# An antibody Fv against archaeal ribosomal protein eL14

Let's begin with an arginine. It sits on a strand of our target, the archaeal large ribosomal subunit protein eL14, just past a loop carrying a histidine. Its side chain offers a long greasy stem and a positive tip. The structures and binding outcomes you'll hear about all come from computation, and none is measured.

Here is the target: MVMEVGRVCIKIAGHEAGRRCVIVEQLDNNFVVVSGVGVKRRRCNIAHLEPTDKKIDIQRGASDEEVRRALEAAGLS

And here is the starting Fv: VH: EVQLVQSGAEVKKPGASVKVSCEASGYTFTDYFMNWVRQATGQGPEWMGWMFPKRGSTGYAQKFQGRVTLTGDTSISTAYMELSSLRSEDTAVYYCARKADSLSVDNSRAFALWGRGTLVTVSS VL: DIVMTQSPSILSASVGDRVTITCRASQTIDSFLAWYQQKPAEAPKLLIYKASTLHSGVPSRFSGSGSGTEFTLTISSLQPDDFGIYYCQQDYTSPFNFGQGTKVEIK

In silico complex, binder last:
Amino acid sequence: MVMEVGRVCIKIAGHEAGRRCVIVEQLDNNFVVVSGVGVKRRRCNIAHLEPTDKKIDIQRGASDEEVRRALEAAGLS
Amino acid sequence: EVQLVQSGAEVKKPGASVKVSCEASGYTFTDYFMNWVRQATGQGPEWMGWMFPKRGSTGYAQKFQGRVTLTGDTSISTAYMELSSLRSEDTAVYYCARKADSLSVDNSRAFALWGRGTLVTVSS
Amino acid sequence: DIVMTQSPSILSASVGDRVTITCRASQTIDSFLAWYQQKPAEAPKLLIYKASTLHSGVPSRFSGSGSGTEFTLTISSLQPDDFGIYYCQQDYTSPFNFGQGTKVEIK
Repeated sequence: MVMEVGRVCIKIAGHEAGRRCVIVEQLDNNFVVVSGVGVKRRRCNIAHLEPTDKKIDIQRGASDEEVRRALEAAGLS
Repeated sequence: EVQLVQSGAEVKKPGASVKVSCEASGYTFTDYFMNWVRQATGQGPEWMGWMFPKRGSTGYAQKFQGRVTLTGDTSISTAYMELSSLRSEDTAVYYCARKADSLSVDNSRAFALWGRGTLVTVSS
Repeated sequence: DIVMTQSPSILSASVGDRVTITCRASQTIDSFLAWYQQKPAEAPKLLIYKASTLHSGVPSRFSGSGSGTEFTLTISSLQPDDFGIYYCQQDYTSPFNFGQGTKVEIK
């Protein structure tokens, strides 16, 4: 799975582990910004993400509300 | 049939360690976080931590940090909870538990599938 | 840590009664709340998740509502099989704390 904007992932570290989130920004080879329903928007090490085969259509830097709506529309909330 | 089969009851002395096993069957062990919950007599359940078998990652409740170790063996679909430096207040039933749906369906982390529990008694 | 507070601690009721149990979170948990029923010497059984979604196989007399910090479990017509201890649990953020429990017993 490609760790790209719109990629749906599962957090596997921290207090939000087990939650679905979406990559909203690629920062470098090791870090992305994620957001999701029940997942705070933040910088995240890709080693703490398990990618899924799902991708939603969002622009780089999409707002938390845009992400929430896209996830809800896809039945992923 | 989806089920979690736990190891049998244990009696331990203070200061010892205990390792409880939880064998999963009927589903893909690596697709789900495994959680551990304990319950002392007359008290509510108490969440201890999770382990994700695919990656071997873990998260522990602060209360148990440093004493609990959660592991898994994917070759036999079995999760383990080890609790060290046992005290009398660790006497409880220990459960393994898993959420209802796979990670791809529902964002809830509520526990639908539970083992029968393993009684651990700590007495001098 | 998010503290989950249930009320009442004990609820005496008759078969056929409408029963309401409340659960309050010390901070918002959105709708990430679950309800469990526990019978003596058994593991908890999931009734409701995401505040209002009925788990598969659970009778429709069970319902849940609420969001944010205040939640309720309602049993519309209490049956003999419904006596036991009920727990709420938040799954918004770890640690996934449970409430202290509400015992529903025969009046």

Numbering runs sequentially along each chain. Our arginine is target R19, which meets heavy-chain CDR-H3 and light-chain CDR-L1 and CDR-L3. Nearby, CDR-H1 and CDR-H2 cover target I10 and I12. We compare each trial with the working design, the best one so far.

## Trial 1: heavy-chain R to Y at position 55 and R to Q at position 109, light-chain D to Y at position 91

Heavy-chain R55, in CDR-H2, lies against target I12, hydrogen-bonds to the A47 and L49 backbone, and salt-bridges to E50. Heavy-chain R109, in CDR-H3, bonds to the target backbone from H15 to A17 and brushes E16, G18 and R19. Light-chain D91 salt-bridges to target R19.

This variant's predicted grip is far looser than before. It has no reliable placement on the target. Removing salt-bridge partners may be responsible, but this trial can't separate the mutations.

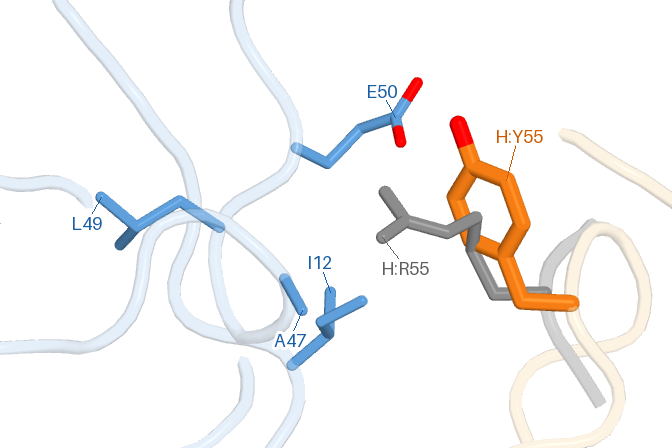
Heavy-chain R to Y at position 55, overlaid on the earlier pose near target I12, A47, L49 and E50, with the old side chain gray, the new one orange and the target blue. Each close-up shows one of several predicted models, with close polar atoms joined by dashes; the text follows the consensus of the predictions, so the two can differ.

## Trial 2: heavy-chain R to Q at position 109

Now take that mutation alone. For all its hydrogen bonds, heavy-chain R109 holds a positive charge close to target R19.

So here's the deal: this variant is predicted to bind better, and it becomes the working design. Glutamine keeps the bond to the target's A17 backbone and rests on G18, while heavy-chain S104 gains a backbone bond to target R20. Relief from charge repulsion probably outweighs the lost contacts. That also points suspicion in trial 1 toward the tyrosines.

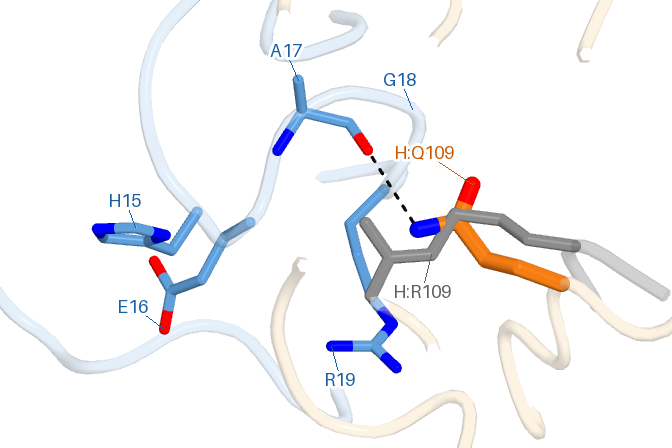
Heavy-chain R to Q at position 109, beside target H15 through R19.

## Trial 3: light-chain Y to K at position 92

Light-chain Y92, in CDR-L3, hydrogen-bonds to target R19 through its backbone.

Applied to the working design, the mutation is about neutral for predicted binding, so tyrosine stays. Lysine makes the same bond, which is presumably why the swap matters so little: a backbone contact needs no particular side chain.

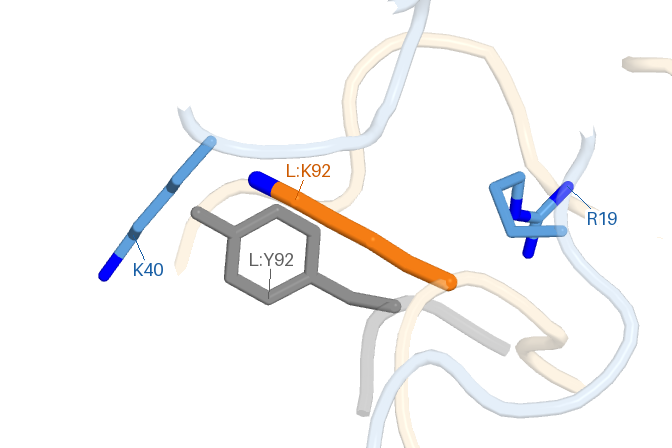
Light-chain Y to K at position 92, with target R19 and K40.

## Trial 4: light-chain S to T at position 94

Light-chain S94, also in CDR-L3, bonds to target H15 with both its backbone and its hydroxyl.

The modelled grip is essentially no tighter or looser, and we keep serine. Threonine preserves those bonds and adds some packing against H15. A small hydroxyl-bearing residue seems to suffice.

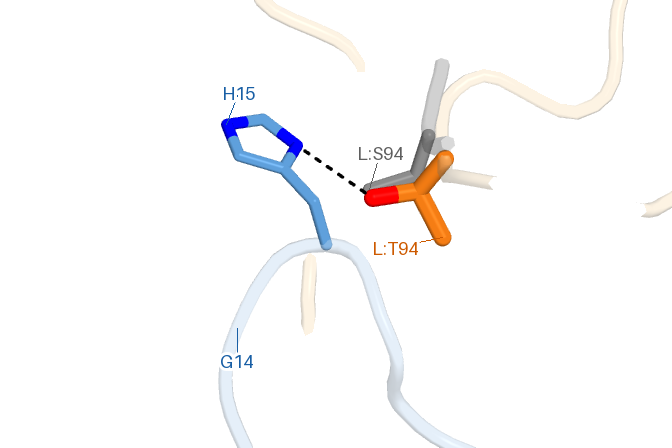
Light-chain S to T at position 94, next to target G14 and H15.

## Trial 5: heavy-chain W to V at position 50

Heavy-chain W50 spreads its ring across target I12, A13 and A17.

This variant is expected to bind worse, so tryptophan stays. Valine only grazes A17, and the pose shifts. Those small target alanines probably leave a space that takes a broad side chain to cover.

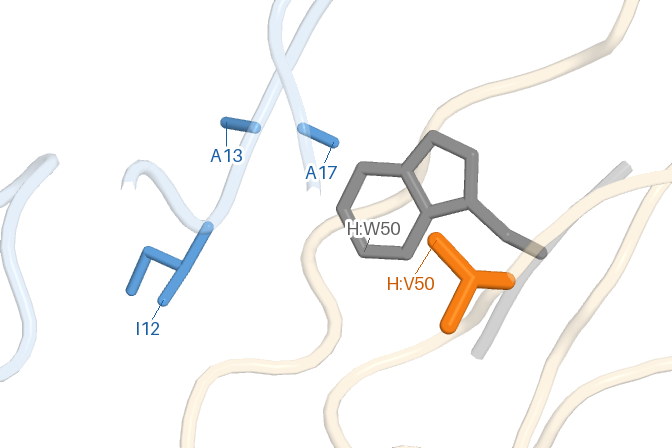
Heavy-chain W to V at position 50, facing target I12, A13 and A17.

## Trial 6: light-chain S to Y at position 94

Back to light-chain S94 and its hydrogen bonds with target H15.

In the model this mutation disfavors binding, and we drop it. Tyrosine loses those bonds and just skims target G14, while heavy-chain W50 loses target I12. Since threonine is tolerated, the likely problem is a ring too large to sit close to this loop.

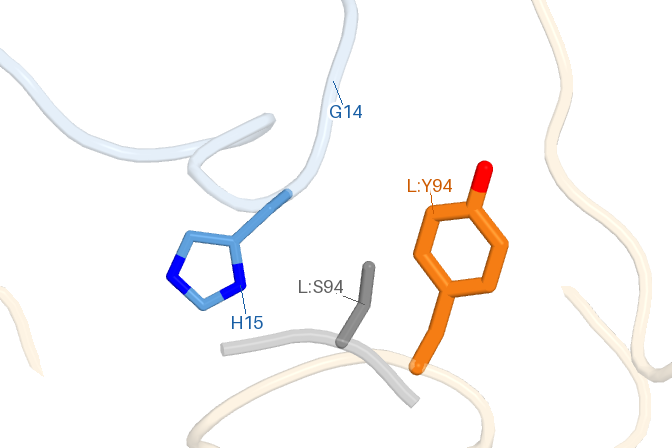
Light-chain S to Y at position 94, beside target G14 and H15.

## Trial 7: heavy-chain S to Y at position 57

Heavy-chain S57, in CDR-H2, makes only glancing contact with target I12.

The computed grip is looser, so serine remains. Tyrosine does reach I12 and bonds to the target's A47 backbone. But look at the cost: heavy-chain F33 loses target A17, W50 loses I12, and N107 loses its bond to R19. The ring seems to gain its contacts by unsettling others.

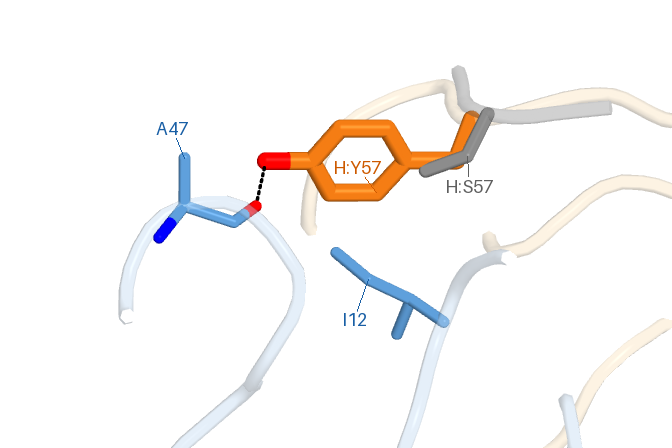
Heavy-chain S to Y at position 57, with target I12 and A47.

## Trial 8: heavy-chain L to D at position 103, V to L at position 105 and Q to P at position 109

These all sit in CDR-H3. L103 currently grazes target R20 and L76, V105 rests on S77, and Q109 meets A17 and G18.

Here's the deal: predicted binding is far worse, and we keep none of them. The new leucine reaches target R20 and L76, but neither aspartate nor proline holds a stable contact. Proline can't donate glutamine's hydrogen bond and may distort the loop, though we can't single it out.

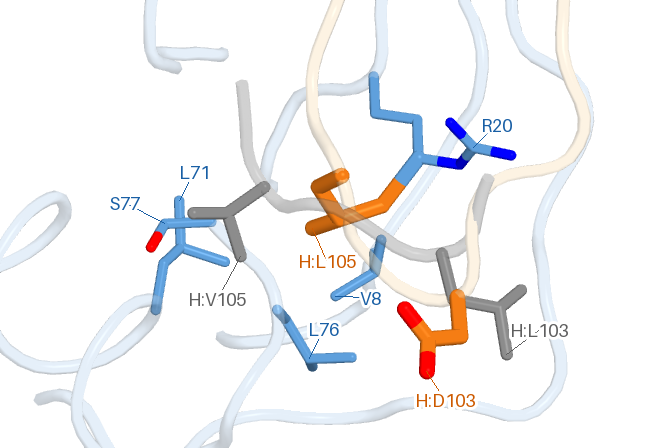
Heavy-chain V to L at position 105 and L to D at position 103, with the old binder overlaid on the new pose near target V8, R20, L71, L76 and S77.

## Trial 9: heavy-chain S to K at position 57 and D to G at position 106

Heavy-chain S57 only skims target I12, and D106, in CDR-H3, hardly reaches target V37.

Together these mutations favor predicted binding, and both enter the working design. Lysine lies against I12, and glycine's backbone bonds to target R20. Perhaps a flexible side chain fits where tyrosine's ring is awkward, and glycine lets CDR-H3 settle closer. The credit belongs to the pair.

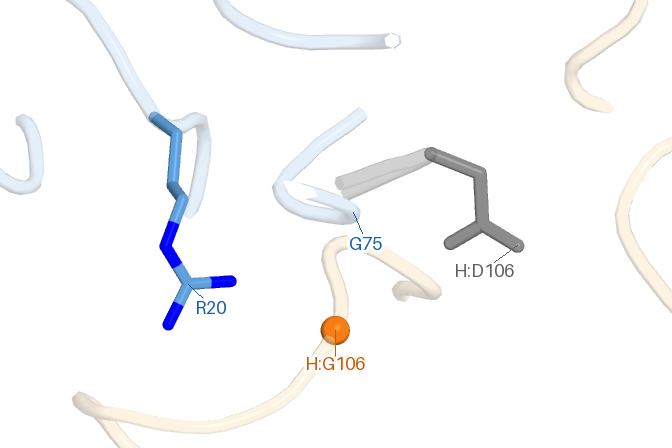
Heavy-chain D to G at position 106, with the old binder overlaid on the new pose by target R20 and G75.

## Trial 10: light-chain F to R at position 32

Light-chain F32, in CDR-L1, leans on target R19 and V37.

The predicted grip loosens, so phenylalanine stays. Arginine gives up that packing and brings a positive charge near R19, while heavy-chain R55 and N107 lose hydrogen bonds. This looks like the repulsion from trial 2, reintroduced from the light-chain side.

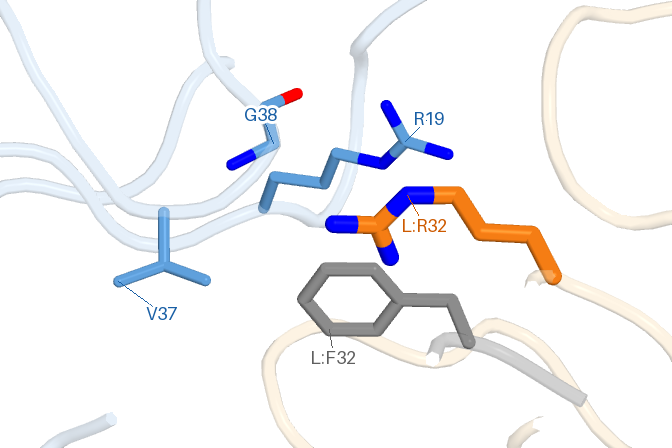
Light-chain F to R at position 32, near target R19, V37 and G38.

## Trial 11: heavy-chain L to F at position 103

In the present working design, heavy-chain L103 touches target I10, and its backbone bonds to R20.

This variant is computed to bind worse, and we set it aside. Phenylalanine keeps I10 and reaches target E50 and T52, but the R20 bond goes, as does light-chain S94's bond to the H15 backbone. Accommodating the ring may pull the loop out of position.

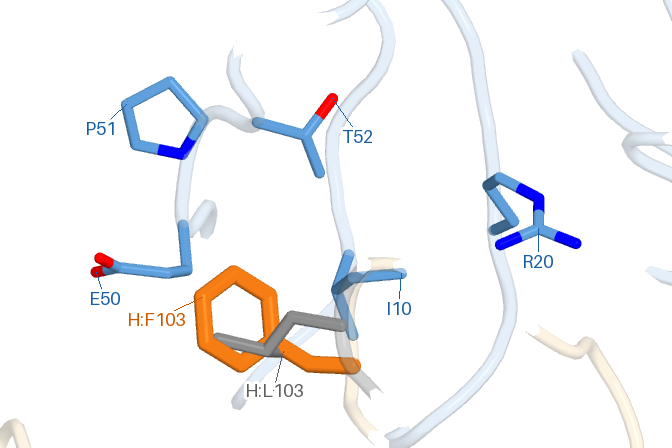
Heavy-chain L to F at position 103, among target I10, R20, E50, P51 and T52.

## Trial 12: heavy-chain G to T at position 106 and Q to H at position 109, light-chain Y to N at position 92

Heavy-chain G106 bonds to target R20, and Q109 contacts A17, G18 and R19. Light-chain Y92 now touches target G38.

Applied to the working design, this set strongly disfavors predicted binding and is dropped. Threonine loses the R20 bond, histidine keeps A17 and G18 but not R19, and asparagine trades G38 for a backbone bond to R19. Light-chain bonds to the target's H15 backbone also disappear. Replacing glycine is a plausible culprit, but it isn't isolated.

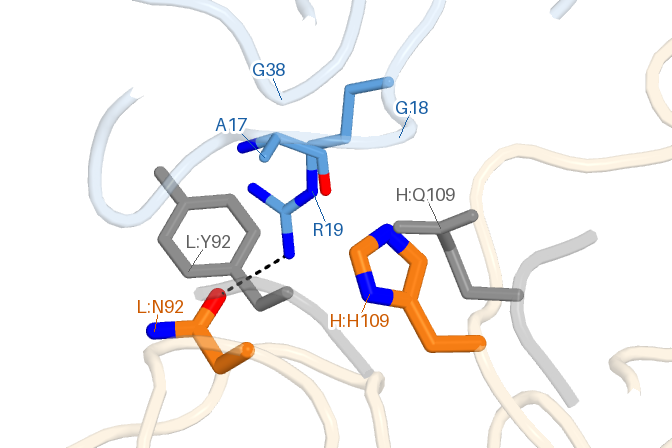
Heavy-chain Q to H at position 109 and light-chain Y to N at position 92, around target A17, G18, R19 and G38.

## Trial 13: heavy-chain F to E at position 33

Heavy-chain F33, in CDR-H1, covers target I10, I12, A17 and G18.

The modelled grip is far looser, so F33 stays. The Fv takes a different pose, with glutamate bonding to target H48. Burying a charge against that nonpolar patch is probably too costly.

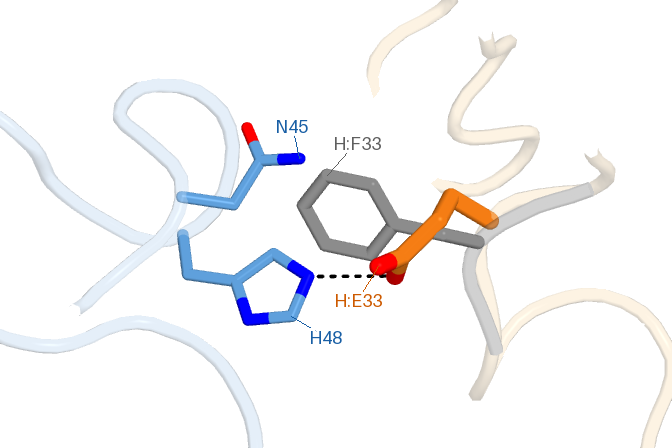
Heavy-chain F to E at position 33, with the old binder overlaid on the new pose near target N45 and H48.

## Trial 14: heavy-chain K to V at position 57 and G to F at position 106, light-chain F to W at position 32

Heavy-chain K57 touches target I12, G106 bonds to R20, and light-chain F32 rests on R19 and V37.

Here's the deal this time: expected binding is far worse, and the working design stands. Valine keeps I12, but phenylalanine finds no lasting contact and tryptophan retains only V37. Heavy-chain N107 and Q109 lose their bonds to target R19 and A17. Crowding around R19 could explain it, though the mutations share the blame.

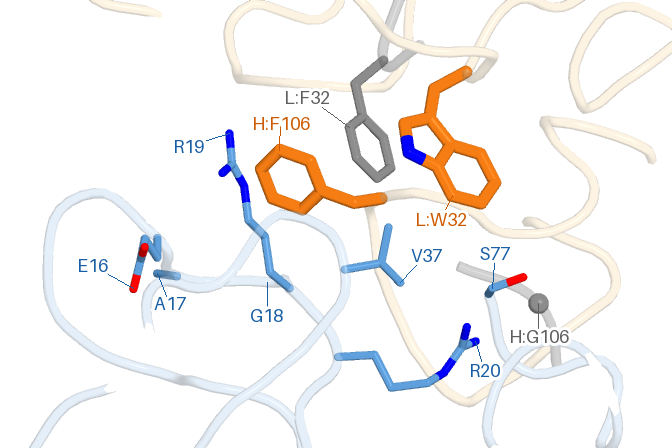
Light-chain F to W at position 32 and heavy-chain G to F at position 106, near target E16 through R20, V37 and S77.

## Trial 15: heavy-chain A to L at position 100 and L to I at position 103, light-chain P to V at position 95

Neither heavy-chain A100 nor light-chain P95 consistently touches the target. Heavy-chain L103 meets target I10 and R20.

The combination favors predicted binding, and we carry all of it forward. Isoleucine keeps leucine's contacts, and the other new residues still make no stable ones. Elsewhere, heavy-chain S104 gains a bond to target K54 and light-chain S94 to A17, while heavy-chain F33 and W50 lose some packing. The loops may be subtly reshaped, but the contacts don't clearly explain the gain.

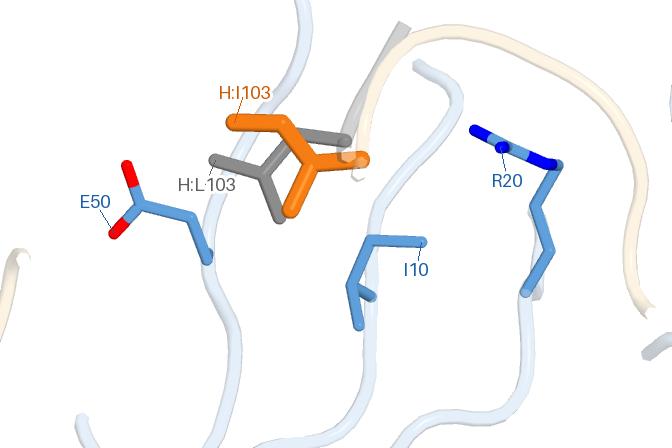
Heavy-chain L to I at position 103, with target I10, R20 and E50.

## The resulting design

That variant is our overall best, predicted to bind far better than the start, with a confidently modelled interface. It carries heavy-chain K57, L100, I103, G106 and Q109, and light-chain V95.

Here is its sequence: VH: EVQLVQSGAEVKKPGASVKVSCEASGYTFTDYFMNWVRQATGQGPEWMGWMFPKRGKTGYAQKFQGRVTLTGDTSISTAYMELSSLRSEDTAVYYCARKLDSISVGNSQAFALWGRGTLVTVSS VL: DIVMTQSPSILSASVGDRVTITCRASQTIDSFLAWYQQKPAEAPKLLIYKASTLHSGVPSRFSGSGSGTEFTLTISSLQPDDFGIYYCQQDYTSVFNFGQGTKVEIK

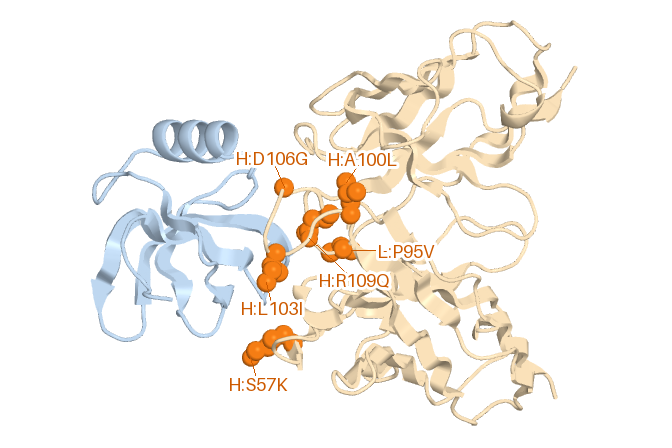
The whole final complex, with the target pale blue, the binder pale orange and side chains that differ from the start as orange spheres.

## What this target wants

So what do the predictions favor? Around target R19, they favor an acidic partner at light-chain 91, phenylalanine at light-chain 32, and neutral, hydrogen-bonding glutamine at heavy-chain 109, with N107 bonding alongside. Avoid arginine at 32 or 109.

Over target I10, I12 and A17, they favor broad aromatic side chains at heavy-chain 33 and 50, so avoid charging the former or shrinking the latter. Heavy-chain K54 and R55 supply positive partners for target E50, although neither is tested alone.

By target H15, light-chain 94 should be small and carry a hydroxyl. Along target R20, the favored CDR-H3 has a branched aliphatic residue at 103 and glycine at 106, the glycine supported only by combined mutations. And be wary of adding rings at heavy-chain 57 or 103 or light-chain 94: in these models, each costs contacts the interface already has.